User: A lysine on a target helix sits against this antibody's CDR-H3, held by both a salt bridge and backbone hydrogen bonds. What does the site around it want from a binder? The target is an ABM domain-containing protein from Bacteroidota.

Target sequence: MEKFILIIKFETEEKNKDRFLQELINLFHQLYKNEENFVKASIHQNEHNKNEILVYEVWKNISFEDFITIQLKKQYALEWEKLLVEMDIKREPKVYSTLANFNS

Starting antibody Fv: VH: QVQLVQSGAEVKKPGSSVKVSCKASGGVFSIQAIHWVRQAPGQGLEWMGGILAAFGLTDYNQRFKGRVTITADESTSTAYMELSSLRSEDTAVYYCAREAEDRRMGKAFEYWGQGTLVTVSS VL: DIVMTQTPLSLSVTPGQPASISCRSSQSLLNKNGNNGLHWYLQKPGQSPQLLIYFASKRLSGVPDRFSGSGSGTDFTLKISRVEAEDVGVYYCMQTLQAPITFGQGTKLEIK

Expert: Every structure here is predicted, and each outcome reflects how the modelled interface is rated, with nothing measured. Binder residues carry H: or L: for the heavy or light chain, and target residues have no prefix. Numbering is sequential along each chain. Each step modifies the incumbent, the best design so far.

User: Start with H:A54R and H:F55M in CDR-H2. H:Ala54 grazes Arg91 and Pro93, while H:Phe55 nestles among Leu6, Phe64, Leu72 and Pro93. What happens?

Expert: Predicted binding is far weaker, and no reliable pose emerges. Methionine may fill the hydrophobic patch poorly, or the new arginine may repel Arg91, but this pair cannot separate those effects.

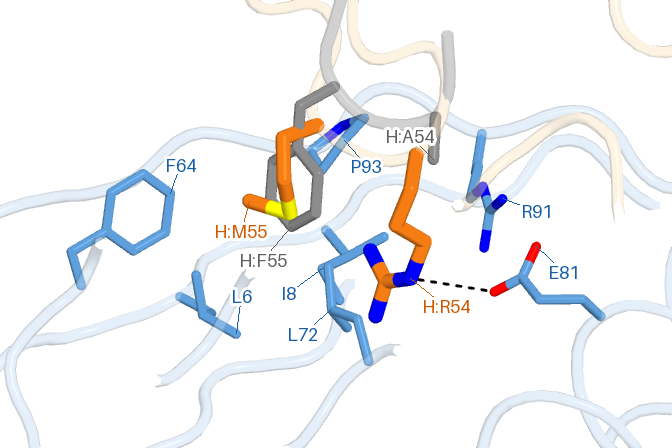
H:A54R and H:F55M near Leu6, Phe64, Arg91 and Pro93, with old side chains gray, new ones orange and target residues blue. Dashes in these pictures mark polar contacts in a single prediction; the discussion ignores those that don't recur across predictions.

User: What about H:I31W with H:A100Q? H:Ile31 in CDR-H1 lies against Leu72, Ala77, Leu78 and Glu81. In CDR-H3, the H:Ala100 backbone hydrogen-bonds to that lysine, Lys73.

Expert: This comes out far behind in the prediction. There is no trustworthy complex to inspect, though tryptophan may be too bulky for that helical surface, and glutamine could disturb the loop around Lys73.

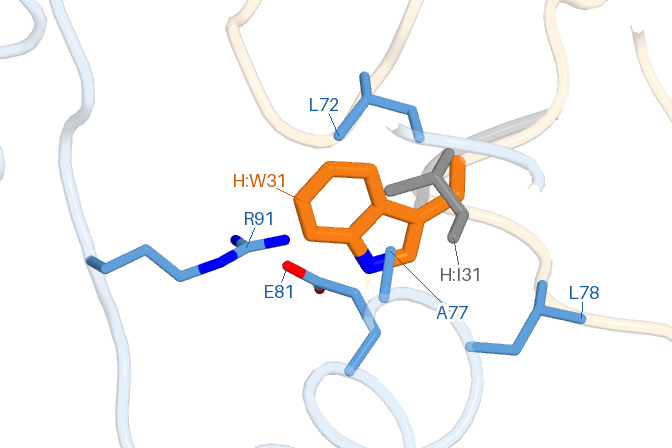
H:I31W, overlaid on the earlier pose, beside Leu72, Ala77, Leu78 and Glu81.

User: And H:L52K with H:L57N? These CDR-H2 leucines touch Ile68 and Phe64, respectively.

Expert: The pair is computed to be highly unfavorable, leaving the binder's placement uncertain. Putting charged or polar groups against hydrophobic residues probably costs hydration without compensation, though either mutation could dominate.

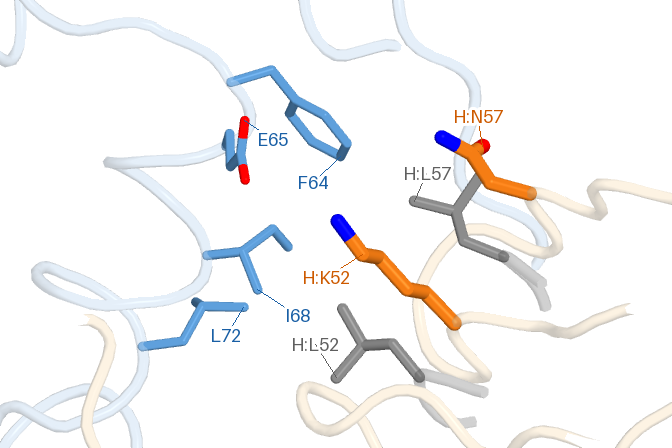
H:L52K and H:L57N near Phe64, Glu65, Ile68 and Leu72.

User: How do H:S30T and H:G106A fare? H:Ser30 hydrogen-bonds to Glu81, and the H:Gly106 backbone to Lys73.

Expert: Predicted binding is weaker, so the starting design remains the incumbent. Both hydrogen bonds survive, and salt bridges appear from H:Lys107 to Glu65 and from L:Lys32 to Asp66. The contacts do not explain the decline.

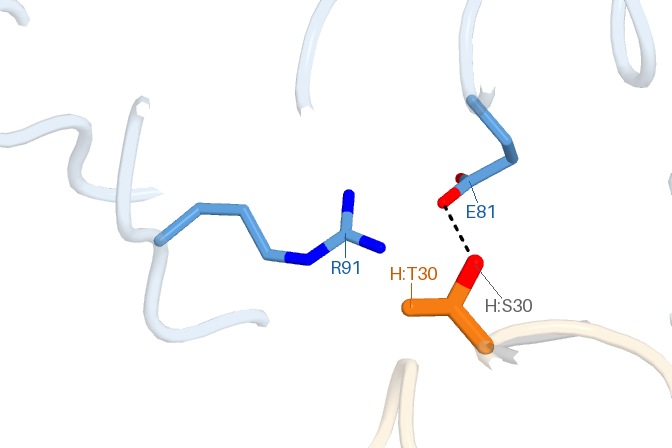
H:S30T beside Glu81 and Arg91.

User: H:Arg103 in CDR-H3 rests against Ile70, Lys73 and Lys74. What does H:R103Y do?

Expert: It comes out ahead in the prediction and becomes the incumbent. Tyrosine touches the same residues. Its ring likely suits Ile70 and the hydrocarbon stems of the lysines, without bringing a positive charge close to theirs.

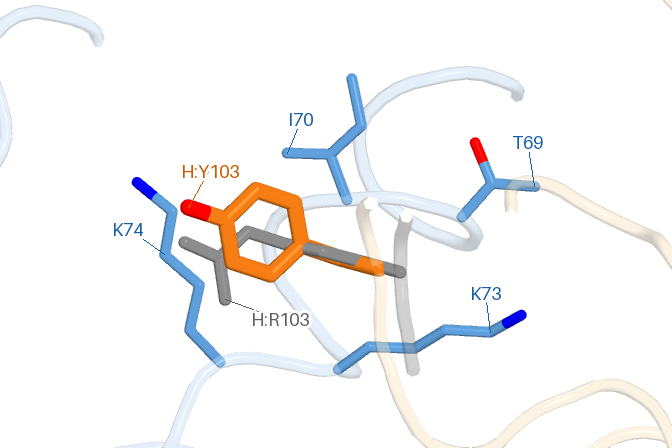
H:R103Y beside Ile70, Lys73 and Lys74.

User: Suppose H:V28A accompanies H:Y103R. H:Val28 in CDR-H1 contacts Leu78, Glu81 and Lys82, while the tyrosine covers Ile70, Lys73 and Lys74.

Expert: That combination is computed to be unfavorable. Alanine scarcely reaches Leu78 and Glu81, arginine keeps the tyrosine's partners, and H:Phe55 loses Leu72. The reversal alone could account for the result, so the cost of trimming the valine is unclear.

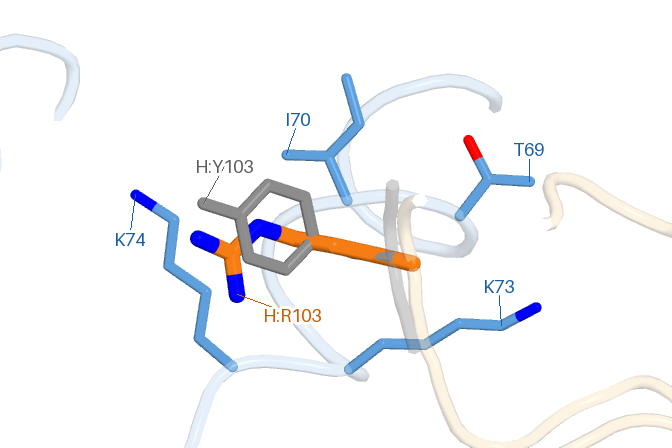
H:Y103R near Ile70, Lys73 and Lys74.

User: What if H:Y103N alone replaces the ring on that same patch?

Expert: The variant falls behind in the prediction, and tyrosine stays. Asparagine keeps Lys73 but loses Ile70 and Lys74, suggesting that a neutral side chain also needs enough surface to span the patch.

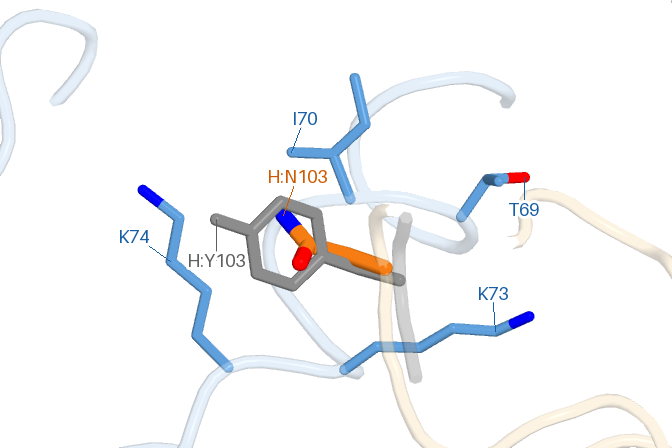
H:Y103N with Ile70, Lys73 and Lys74.

User: Consider H:I31D with H:A100R, changing the isoleucine against Leu72, Ala77, Leu78 and Glu81, and the alanine bonded to Lys73.

Expert: Predicted binding is much weaker, with no dependable pose. Each mutation could bring like charges together: aspartate near Glu81, arginine near Lys73. Aspartate also gives up nonpolar surface, but the individual effects remain unresolved.

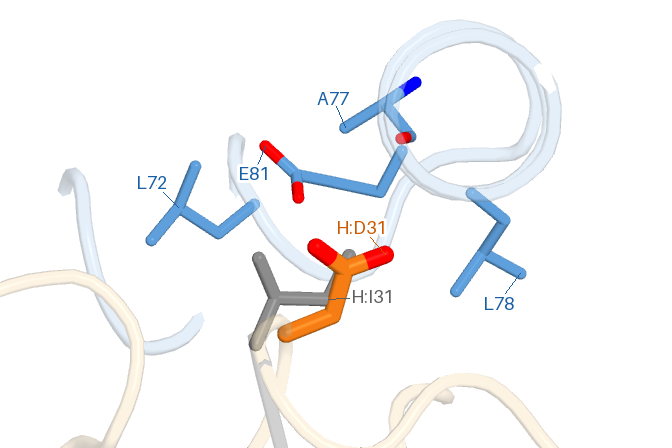
H:I31D, overlaid on the earlier pose, near Leu72, Ala77, Leu78 and Glu81.

User: How about H:F55I by itself, where the ring meets Leu6, Phe64, Leu72 and Pro93?

Expert: In the prediction it lands far behind. Isoleucine retains Phe64 and Leu72 but misses the strand residues Leu6 and Pro93. H:Leu57 also loses Phe64, and H:Tyr103 loses Lys74. Hydrophobicity alone seems insufficient here, and the ring's reach and flat shape probably matter.

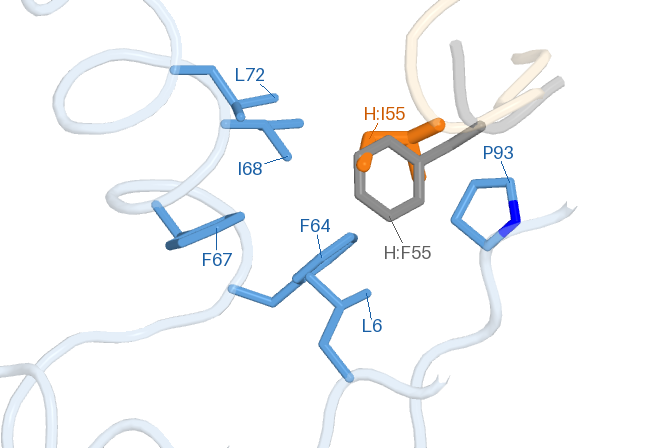
H:F55I among Leu6, Phe64, Leu72 and Pro93.

User: The next step pairs H:A33P with H:L57Y. H:Ala33 in CDR-H1 has no consistent target contact, and H:Leu57 touches Phe64.

Expert: Predicted binding is stronger, and both mutations join H:Tyr103 in the incumbent. The new tyrosine leans on Ile68, which proline just brushes. H:Leu52 gains Leu72, H:Phe55 trades Leu72 for Lys94, and H:Ser30 loses its hydrogen bond to Glu81. Proline may stiffen its loop while tyrosine adds surface, but neither can be credited alone.

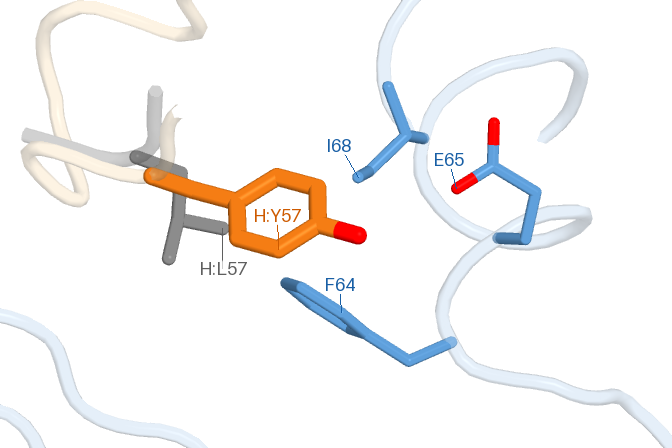
H:L57Y beside Phe64, Glu65 and Ile68.

User: What follows from H:I31V, shortening the side chain against Leu72, Ala77, Leu78 and Glu81?

Expert: The prediction is about level, so isoleucine stays. Valine holds Leu72 and Glu81 while releasing Ala77 and Leu78. Meanwhile, H:Tyr57 moves from Ile68 to Phe64 and Val95, hydrogen-bonding to the Val95 backbone, which may offset the loss.

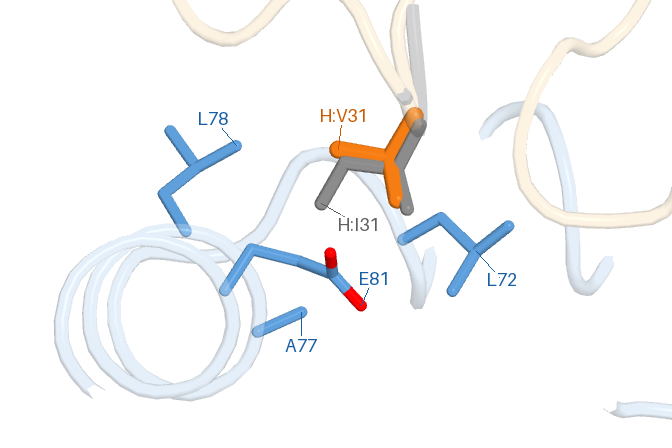
H:I31V near Leu72, Ala77, Leu78 and Glu81.

User: And H:A100Y with H:K107Q? The alanine's backbone bonds to Lys73, while H:Lys107 touches Thr69 and now forms a salt bridge with Glu65.

Expert: Together they are computed to be unfavorable. The Lys73 bond and Thr69 contact persist, but neutral glutamine cannot keep the bridge. H:Glu101 gains Leu78, whereas H:Ile31 loses Leu72, H:Phe55 loses Lys94, and L:Lys32 loses its Glu2 bridge. Either the missing charge or a shift around the bulky tyrosine could be responsible.

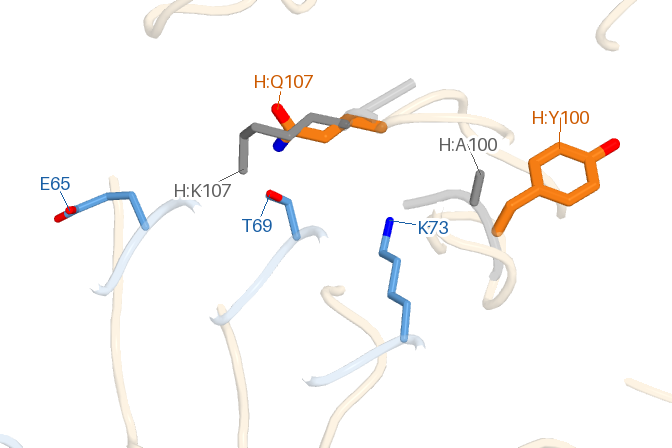
H:A100Y and H:K107Q with Glu65, Thr69 and Lys73.

User: Take H:A100P with L:K32N. Again the alanine bonds to Lys73, and L:Lys32 in CDR-L1 forms salt bridges with Glu2 and Asp66.

Expert: Here predicted binding is far weaker. Proline preserves the backbone bond, but asparagine makes no lasting target contact. Heavy-chain contacts with Ala77, Leu72 and Lys94 drop away, and although H:Ser30 regains its Glu81 bond, framework H:Glu74 approaches that same acid. Lost charge pairing is a plausible cause, as is proline reshaping CDR-H3.

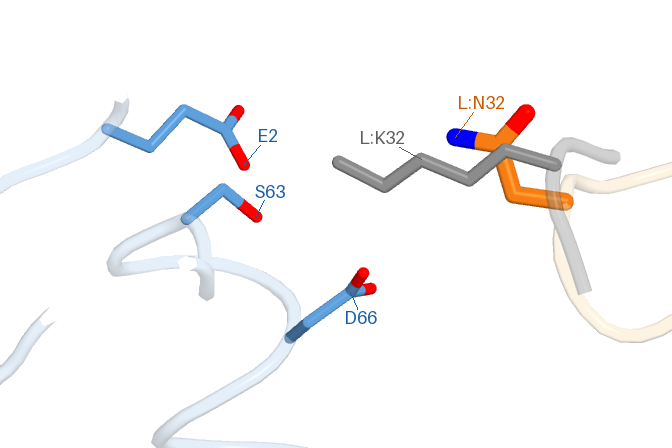
L:K32N near Glu2, Ser63 and Asp66.

User: H:Ala54 only skims Arg91 and Pro93. What does H:A54Y change?

Expert: Predicted binding is essentially unchanged, and alanine is retained. Tyrosine reaches Leu72, Glu81, Arg91 and Pro93, H:Phe55 adds Ile68 and Val95, and H:Ser30 bonds to Glu81. However, H:Ile31 loses Ala77 and Glu81, and L:Lys32 loses Glu2. The ring apparently fits, with gains and losses cancelling.

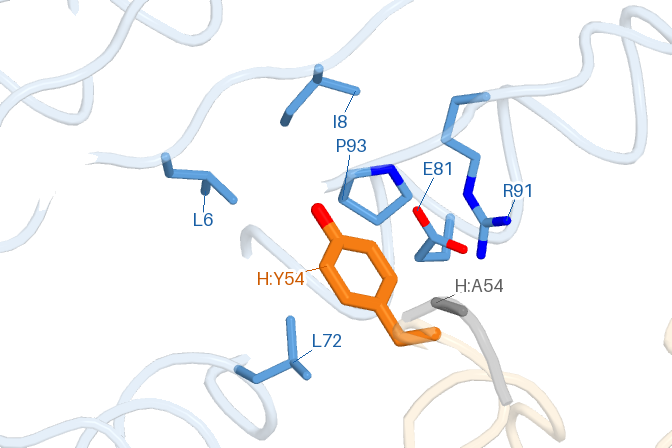
H:A54Y among Leu72, Glu81, Arg91 and Pro93.

User: What about H:S30A? In the incumbent, the serine makes only glancing contact with Glu81 and Arg91.

Expert: It roughly ties in the prediction and is not carried forward. Alanine grazes the same residues, and H:Phe55 loses Lys94. With its hydrogen bond already absent, the hydroxyl probably contributes little.

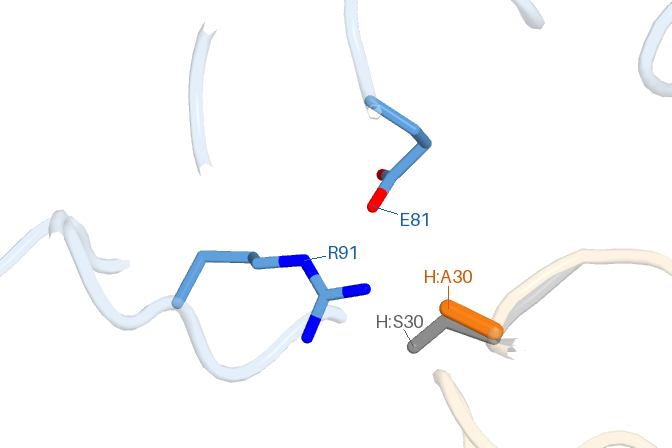
H:S30A beside Glu81 and Arg91.

User: How do H:Q32I and L:N33Y compare with the incumbent? H:Gln32 in CDR-H1 lightly touches Leu78, as L:Asn33 in CDR-L1 does Ile70.

Expert: They are computed to be favorable, and both enter the incumbent. Isoleucine settles against Lys73, while tyrosine lies over Asp66 and Ile70 and hydrogen-bonds to Asp66. H:Tyr57 leaves Ile68 for Phe64 and Val95, bonding to the latter's backbone, and H:Tyr103 releases Lys73. Fuller contact at these marginal positions likely helps, though each mutation's share is unknown.

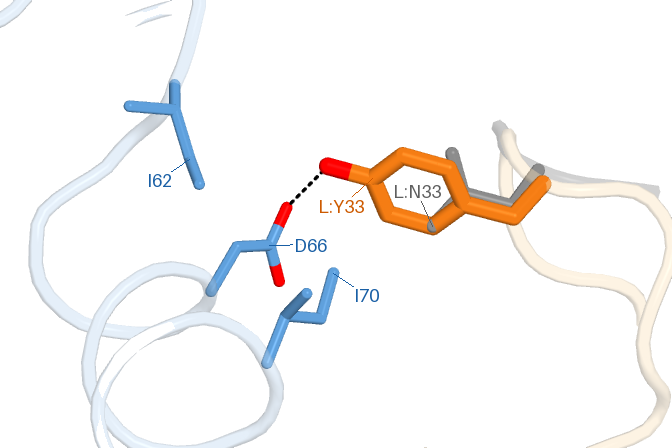
L:N33Y near Ile62, Asp66 and Ile70.

User: And H:I31V with H:Y57K? The isoleucine contacts Leu72, Ala77, Leu78 and Glu81, while the tyrosine has Phe64, Val95 and that backbone bond.

Expert: The prediction shows little difference, so the incumbent stands. Valine keeps only Glu81. Lysine gives up Val95, lies along Phe64 and Ile68, and forms a salt bridge with Glu65, although H:Asp59 also nears that acid. Its long stem and charged tip may substitute for tyrosine's ring and hydroxyl.

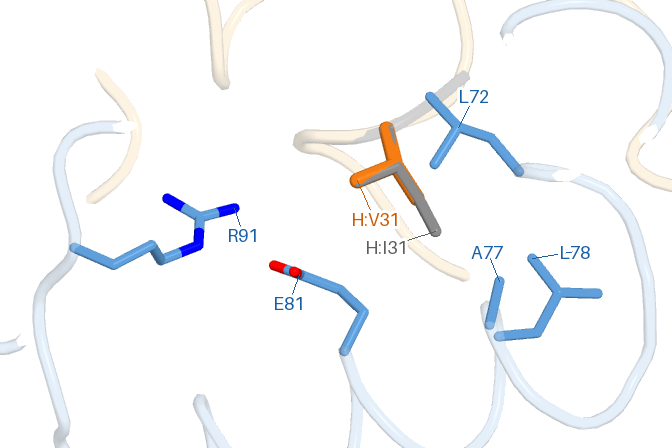
H:I31V with Leu72, Ala77, Leu78, Glu81 and Arg91.

User: Which design is best overall?

Expert: The one carrying H:Q32I, H:A33P, H:L57Y, H:R103Y and L:N33Y. Its predicted binding is far stronger than the starting design's, and its interface is modelled with confidence.

Final sequence: VH: QVQLVQSGAEVKKPGSSVKVSCKASGGVFSIIPIHWVRQAPGQGLEWMGGILAAFGYTDYNQRFKGRVTITADESTSTAYMELSSLRSEDTAVYYCAREAEDYRMGKAFEYWGQGTLVTVSS VL: DIVMTQTPLSLSVTPGQPASISCRSSQSLLNKYGNNGLHWYLQKPGQSPQLLIYFASKRLSGVPDRFSGSGSGTDFTLKISRVEAEDVGVYYCMQTLQAPITFGQGTKLEIK

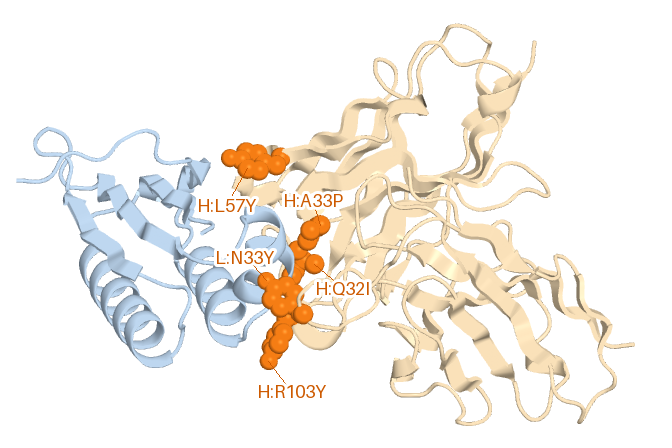
The final complex, with the target pale blue, the binder pale orange and side chains that differ from the start as orange spheres.

User: So what does this target want?

Expert: The predictions favor aromatic rings where single mutations give the clearest evidence: H:Phe55 reaching Leu6, Phe64 and Pro93, and H:Tyr103 spanning Ile70 and Lys74. In the best model, Lys73 is held by a salt bridge from H:Glu99 and the backbones of H:Ala100 and H:Gly106.

With less certainty, since the evidence is mostly paired mutations, they favor nonpolar side chains at H:Ile31, H:Ile32, H:Pro33 and H:Leu52 along the helices, plus positive L:Lys32 near Glu2 and Asp66. Tyrosines that both cover surface and hydrogen-bond suit positions H:57 and L:33. There is latitude for alanine at H:30, valine at H:31, tyrosine at H:54 and, alongside that valine, lysine at H:57.

The predictions disfavor isoleucine in place of H:Phe55, and arginine or asparagine at H:103. The paired steps also argue against bulky or acidic residues at H:31, a charge at H:52, removing the charge of L:Lys32, and replacing the small residues whose backbones hold Lys73.